Mutating a minibinder against a universal stress protein

The target was a universal stress protein family protein from Actinoplanes.

Target sequence: MDRNLNSIAVDRLAAAVRARLRDDLADHVRGFPEHGVVEVTTPSPPRGAVVVAAVSGDAGSCAVVRYANHRALDLGVPLRVAHAWSGRSAMVTDLLLTSVLFECLGPHDAAAAERAILHDPDAGNALRALSHESRLLVVSSATGLTGSRLLGDTVVSLIGHTACPLAIVLPSAGTSTASSWATRSGAAGLNL

Starting binder: GKAKLRVTFEPGPGSPPLDPEIFKEADPNVKAYRDKDGNLVVEVINIDVSLSPEDKHKKGFKKVYERLEEKGVDIDTFTYRTTQKQV

All structures and binding effects described here were computed, and it would take experiments to confirm them.

We began with K58I, in the binder's first helix, where the lysine lay against the target's T98. The mutation rendered the binder more potent in the prediction, and the variant became the incumbent, our best design so far. Isoleucine kept the T98 contact, while the target's A90 gained a contact with binder F61 and lost one with Y80. A compact hydrophobic side chain probably suited this largely nonpolar helical face better than a flexible, charged one.

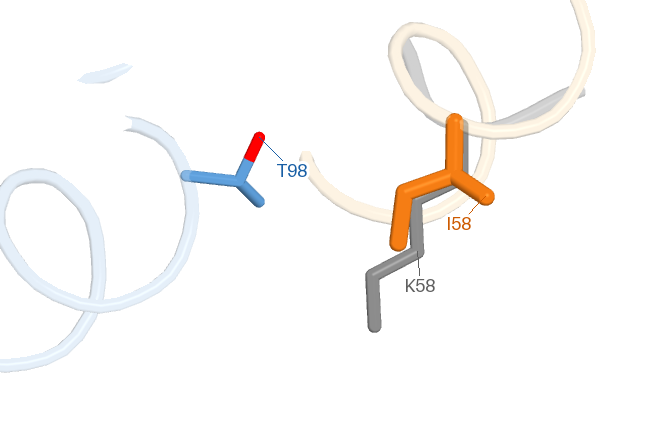
K58I beside target T98, with the old side chain in gray, the new one in orange and target residues in blue. Each close-up shows one of several predicted models, with close polar atoms joined by dashes; a bond that most other predictions lack is treated as absent in the text.

Next came R81G, in the binder's fourth strand. The arginine touched the target's E114 and A116 and formed a salt bridge with E114, but also sat near the like charge of target R80. With R81G in place, the target was predicted to be engaged about as well as by the incumbent, so arginine stayed. Glycine only grazed R115 and A116, and binder I58 picked up target L95. Perhaps losing an attraction and a repulsion together roughly canceled out.

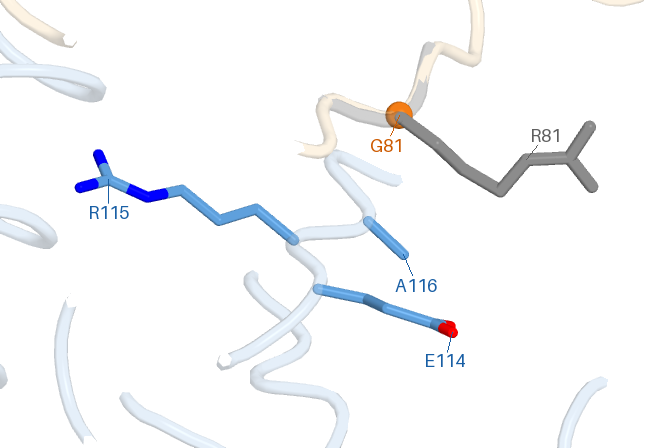
R81G with target residues E114, R115 and A116.

The third step, F61N, replaced a ring in the binder's helix that rested on the target's A90, M91 and D94. The computed verdict for binding was impairment, and we kept phenylalanine. Asparagine hydrogen-bonded to D94 but no longer reached A90 or M91, and the binder's strand lost contacts with E114, I117 and H119, although R81 found a salt bridge with E133. Apparently a new polar bond could not replace broad nonpolar coverage.

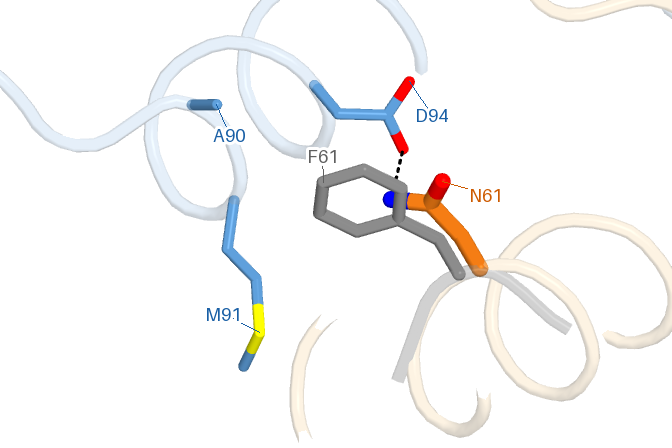
F61N with target residues A90, M91 and D94.

Back on the binder's strand, F78L changed a residue that only brushed the target's I117 and H119. The modelled interaction was essentially unaffected, and the incumbent stood. Leucine made the same glancing contacts, suggesting that the ring had contributed little to the interface.

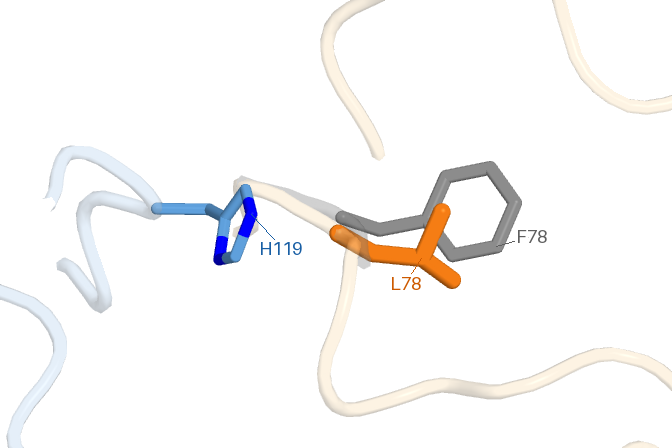
F78L near target H119.

One position along was T79N. The threonine leaned on the target's L118 and hydrogen-bonded to the backbone of H119. Against the target, this variant was predicted to perform better than the incumbent, and it took over. Asparagine made the same contacts, so they did not explain the gain, though its amide may have offered a better bonding geometry.

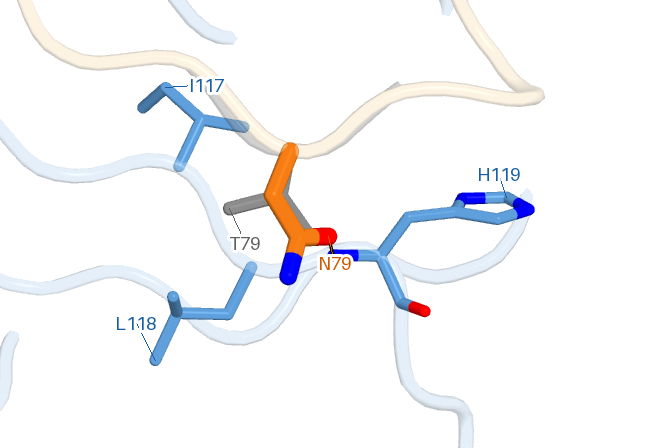
T79N with target residues I117, L118 and H119.

With F61I, we returned to the ring covering the target's A90, M91 and D94. The prediction was that, should it be adopted, the target would be held more weakly, so it was dropped. Isoleucine touched only D94, although binder Y65 gained a hydrogen bond to the backbone of A90. Both a polar and a hydrophobic replacement had now lost A90 and M91, which suggested that the reach of the ring mattered.

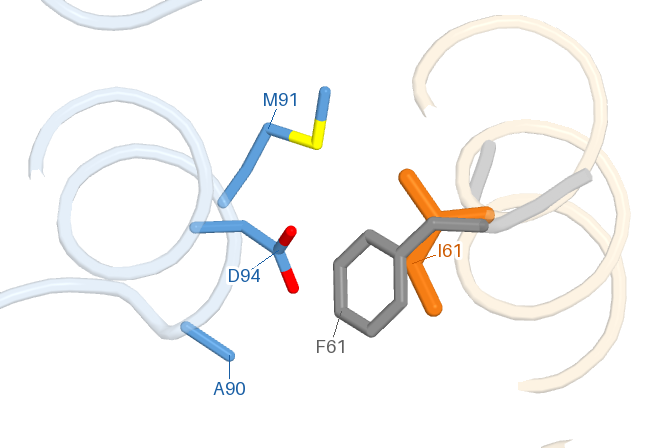
F61I with target residues A90, M91 and D94.

The seventh step was R81I. In the incumbent's model, this arginine touched the target's E114 and A116, lay near R80 and formed its salt bridge with E133. The mutation rendered the binder less potent by prediction, and was set aside. Isoleucine retained only A116, while the backbone of binder F78 gained a hydrogen bond to H119. Since glycine had been tolerated earlier, lost charge was an incomplete explanation. A branched hydrophobic group may have fitted poorly among these charged neighbors.

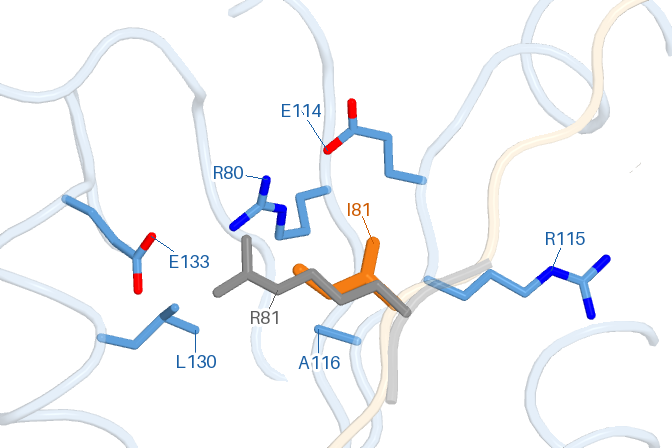
R81I with target residues R80, E114, R115, A116, L130 and E133.

Then came a pair, H57L+R81H. H57, in the binder's helix, touched and hydrogen-bonded to the target's D94 and R115, while R81 had the contacts just described. With both mutations in place, the modelled target was engaged far worse than by the incumbent, and neither was kept. L57 lay against F102 and R115 without the hydrogen bonds, and H81 bonded to E114 but lacked the E133 salt bridge. Binder I58 also lost T98, and F61 and Y65 lost A90, despite some new contacts along the strand. The helix may have been unseated, but we could not blame either mutation alone.

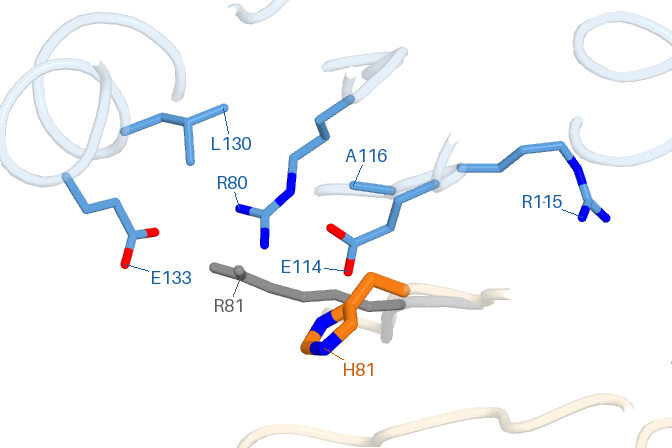
R81H, from H57L+R81H, with target residues R80, E114, R115, A116, L130 and E133.

In I75V+Q84H, the first mutation altered a binder loop residue touching the target's A90, and the second a strand residue that grazed A111. The predicted verdict was severe impairment, leaving the incumbent in place. Yet valine still touched A90, and histidine still grazed A111. Binder Y80 gained contact with A90, including a hydrogen bond to its backbone, and R81 lost contact with E114. These modest shifts did not account for so large a drop.

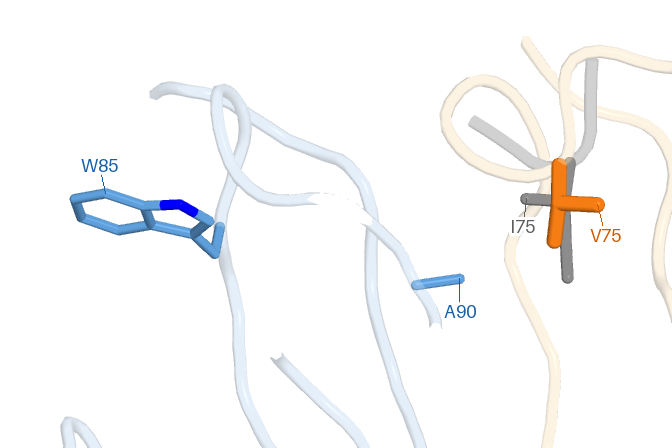
I75V, from I75V+Q84H, with target residues W85 and A90.

The tenth step was E54I+Y80V. The binder's E54 lay on the target's helix at T98 and F102, while Y80 rested against I117 and paired with it backbone to backbone. The computed interaction suffered badly, and the pair was discarded. Both new residues preserved those contacts, but binder I58 lost T98 and R81 lost E114. Valine may have left too much empty space, or isoleucine may have shifted the helix; the pair could not tell us which.

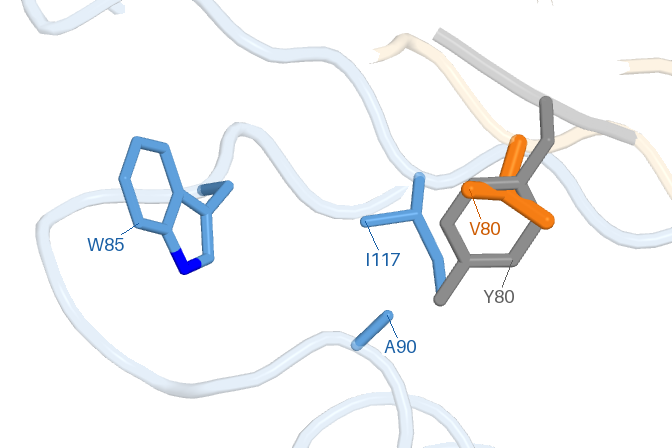
Y80V, from E54I+Y80V, with target residues W85, A90 and I117.

E54K+Y80I changed the same binder residues, the glutamate on the target's T98 and F102 and the tyrosine on I117. This variant was predicted to perform better than the incumbent, and both mutations were carried forward. Lysine kept T98 and F102. Isoleucine kept the backbone pairing but lost the side-chain contact with I117, and R81 again lost E114. The contacts offered no clear reason for the gain, and neither mutation could claim it alone. Still, the backbone pairing evidently did not require a tyrosine.

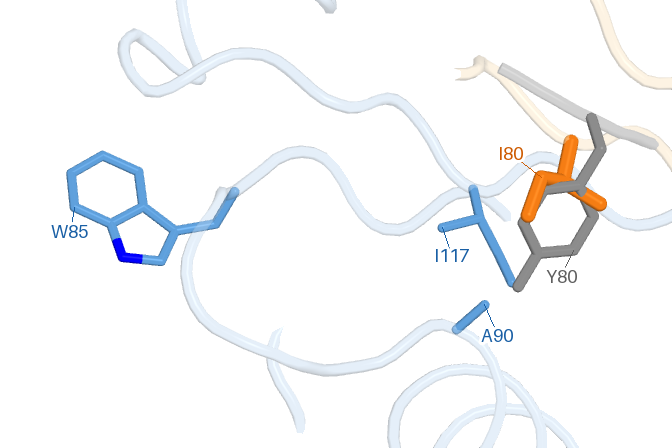
Y80I, from E54K+Y80I, with target residues W85, A90 and I117.

Next, H57I removed the binder histidine that hydrogen-bonded to the target's D94 and R115. Were it adopted, the target was expected to be held about equally tightly, so the incumbent remained. Isoleucine turned to F102 and A111, binder Y65 took up a hydrogen bond to D94, and F61 traded A90 for L95. New nonpolar contacts and another partner for D94 plausibly made up for what the histidine had supplied.

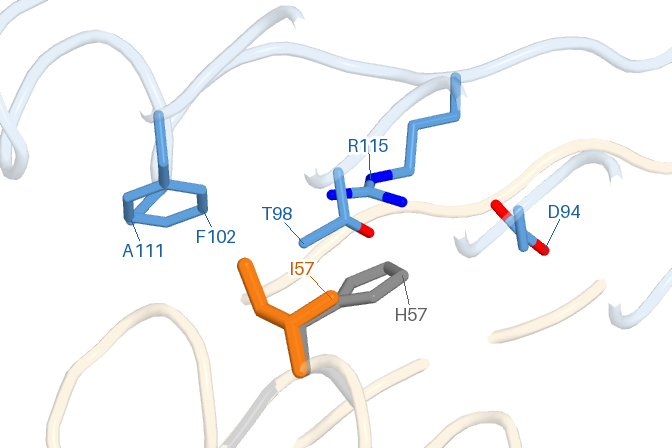
H57I with target residues D94, T98, F102, A111 and R115.

D76W lay in a binder loop, where the aspartate's backbone hydrogen-bonded to the target's H119. It rendered the binder less potent in the model, and was not retained. The backbone bond survived, and tryptophan added contact with H119, so the contacts did not explain the decline. The loop may simply have favored a small polar residue over a bulky ring.

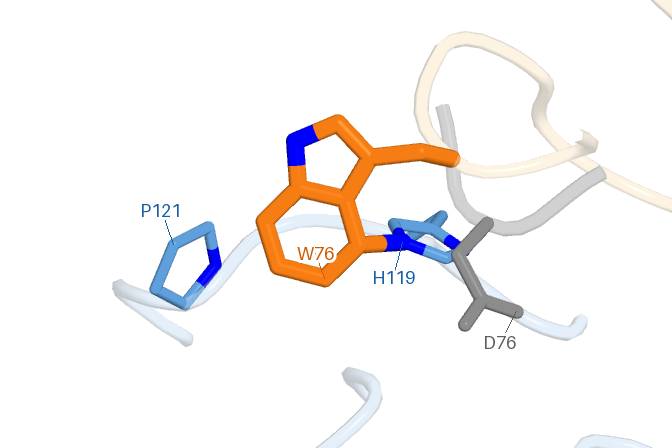
D76W with target residues H119 and P121, the old binder laid onto the new pose.

The fourteenth step combined H57I+Q84F, replacing the binder histidine bonded to the target's D94 and R115 and the glutamine that skimmed A111. With these in place, the target was predicted to be engaged better than by the incumbent, and both were adopted. I57 met F102, A111 and R115, and F84 settled against A111. Binder Y65 again bonded to D94 and F61 moved from A90 to L95, while K54 lost T98 and R81 its E133 salt bridge. Because H57I alone had been neutral in the same design, the gain pointed to Q84F, at least alongside I57. Together they probably covered the nonpolar patch around A111 more fully.

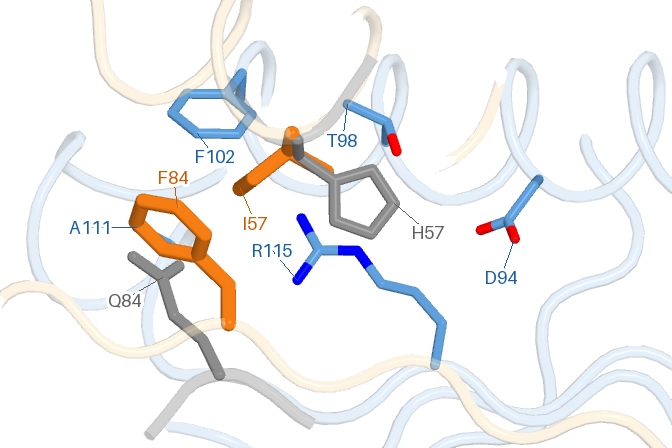
H57I+Q84F with target residues D94, T98, F102, A111 and R115.

E43D shortened a residue in the binder's third strand that had no lasting contact with the target. The computed verdict was no appreciable change, and glutamate stayed. Aspartate made no lasting contact either, so this conservative swap presumably left the interface alone.

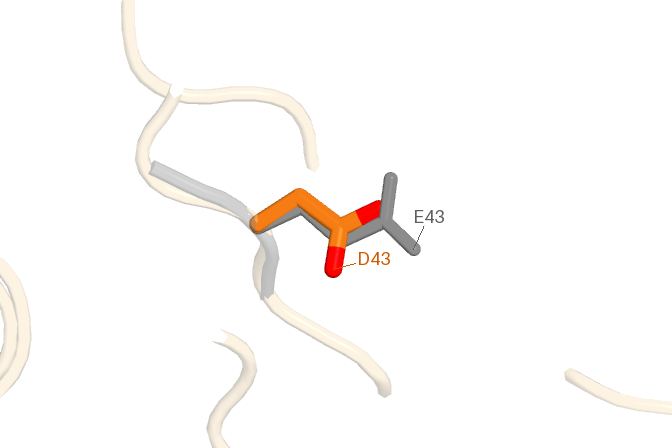
E43D, with no target residue close enough to be drawn.

Y65H changed a tyrosine in the binder's helix that touched the target's A90, M91 and D94 and hydrogen-bonded to D94. The predicted interaction was about the same, and we kept tyrosine. Histidine reached only M91, binder T82 lost its own bond to D94, and F61 lost L95. However, F61 and I75 both gained A90, so these neighbors may have compensated for the smaller ring.

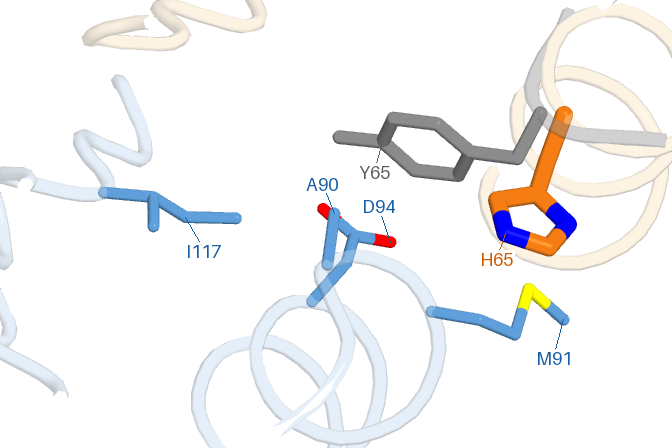
Y65H with target residues A90, M91, D94 and I117.

The best design overall was therefore the one from step fourteen, carrying E54K+H57I+K58I+T79N+Y80I+Q84F. It was predicted to bind far better than the starting design, with a confidently modelled interface.

Final binder: GKAKLRVTFEPGPGSPPLDPEIFKEADPNVKAYRDKDGNLVVEVINIDVSLSPKDKIIKGFKKVYERLEEKGVDIDTFNIRTTFKQV

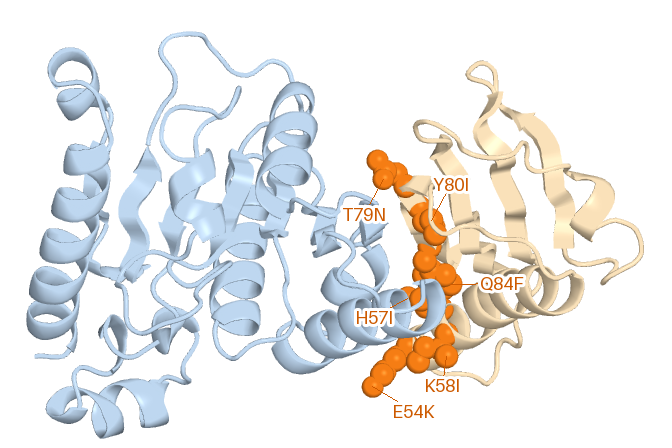
The whole final complex, with the target in pale blue, the binder in pale orange and side chains that differ from the start as orange spheres.

So what did this target want? The predictions favored a binder helix with a largely hydrophobic face laid along the target's helix from A90 to F102. Binder P53 and K54 met F102, isoleucine at 58 covered L95 and T98, and isoleucine at 57 joined phenylalanine at 84 around A111. Position 61 favored its large aromatic ring, whereas 65 accepted histidine as well as tyrosine. The target's D94 found hydrogen-bond partners in Y65 and T82, although those bonds appeared dispensable.

The predictions also favored a binder strand running along the target's E114 to H119, held by backbone hydrogen bonds from positions 76, 80 and 82. Asparagine was preferred to threonine at 79, and isoleucine served at 80 in company with K54. Position 81 accepted arginine or glycine, and the swaps at 43 and 78 mattered little. The computed results argued against asparagine or isoleucine at 61, isoleucine at 81 and tryptophan at 76, and strongly against H57L+R81H, I75V+Q84H and E54I+Y80V as pairs.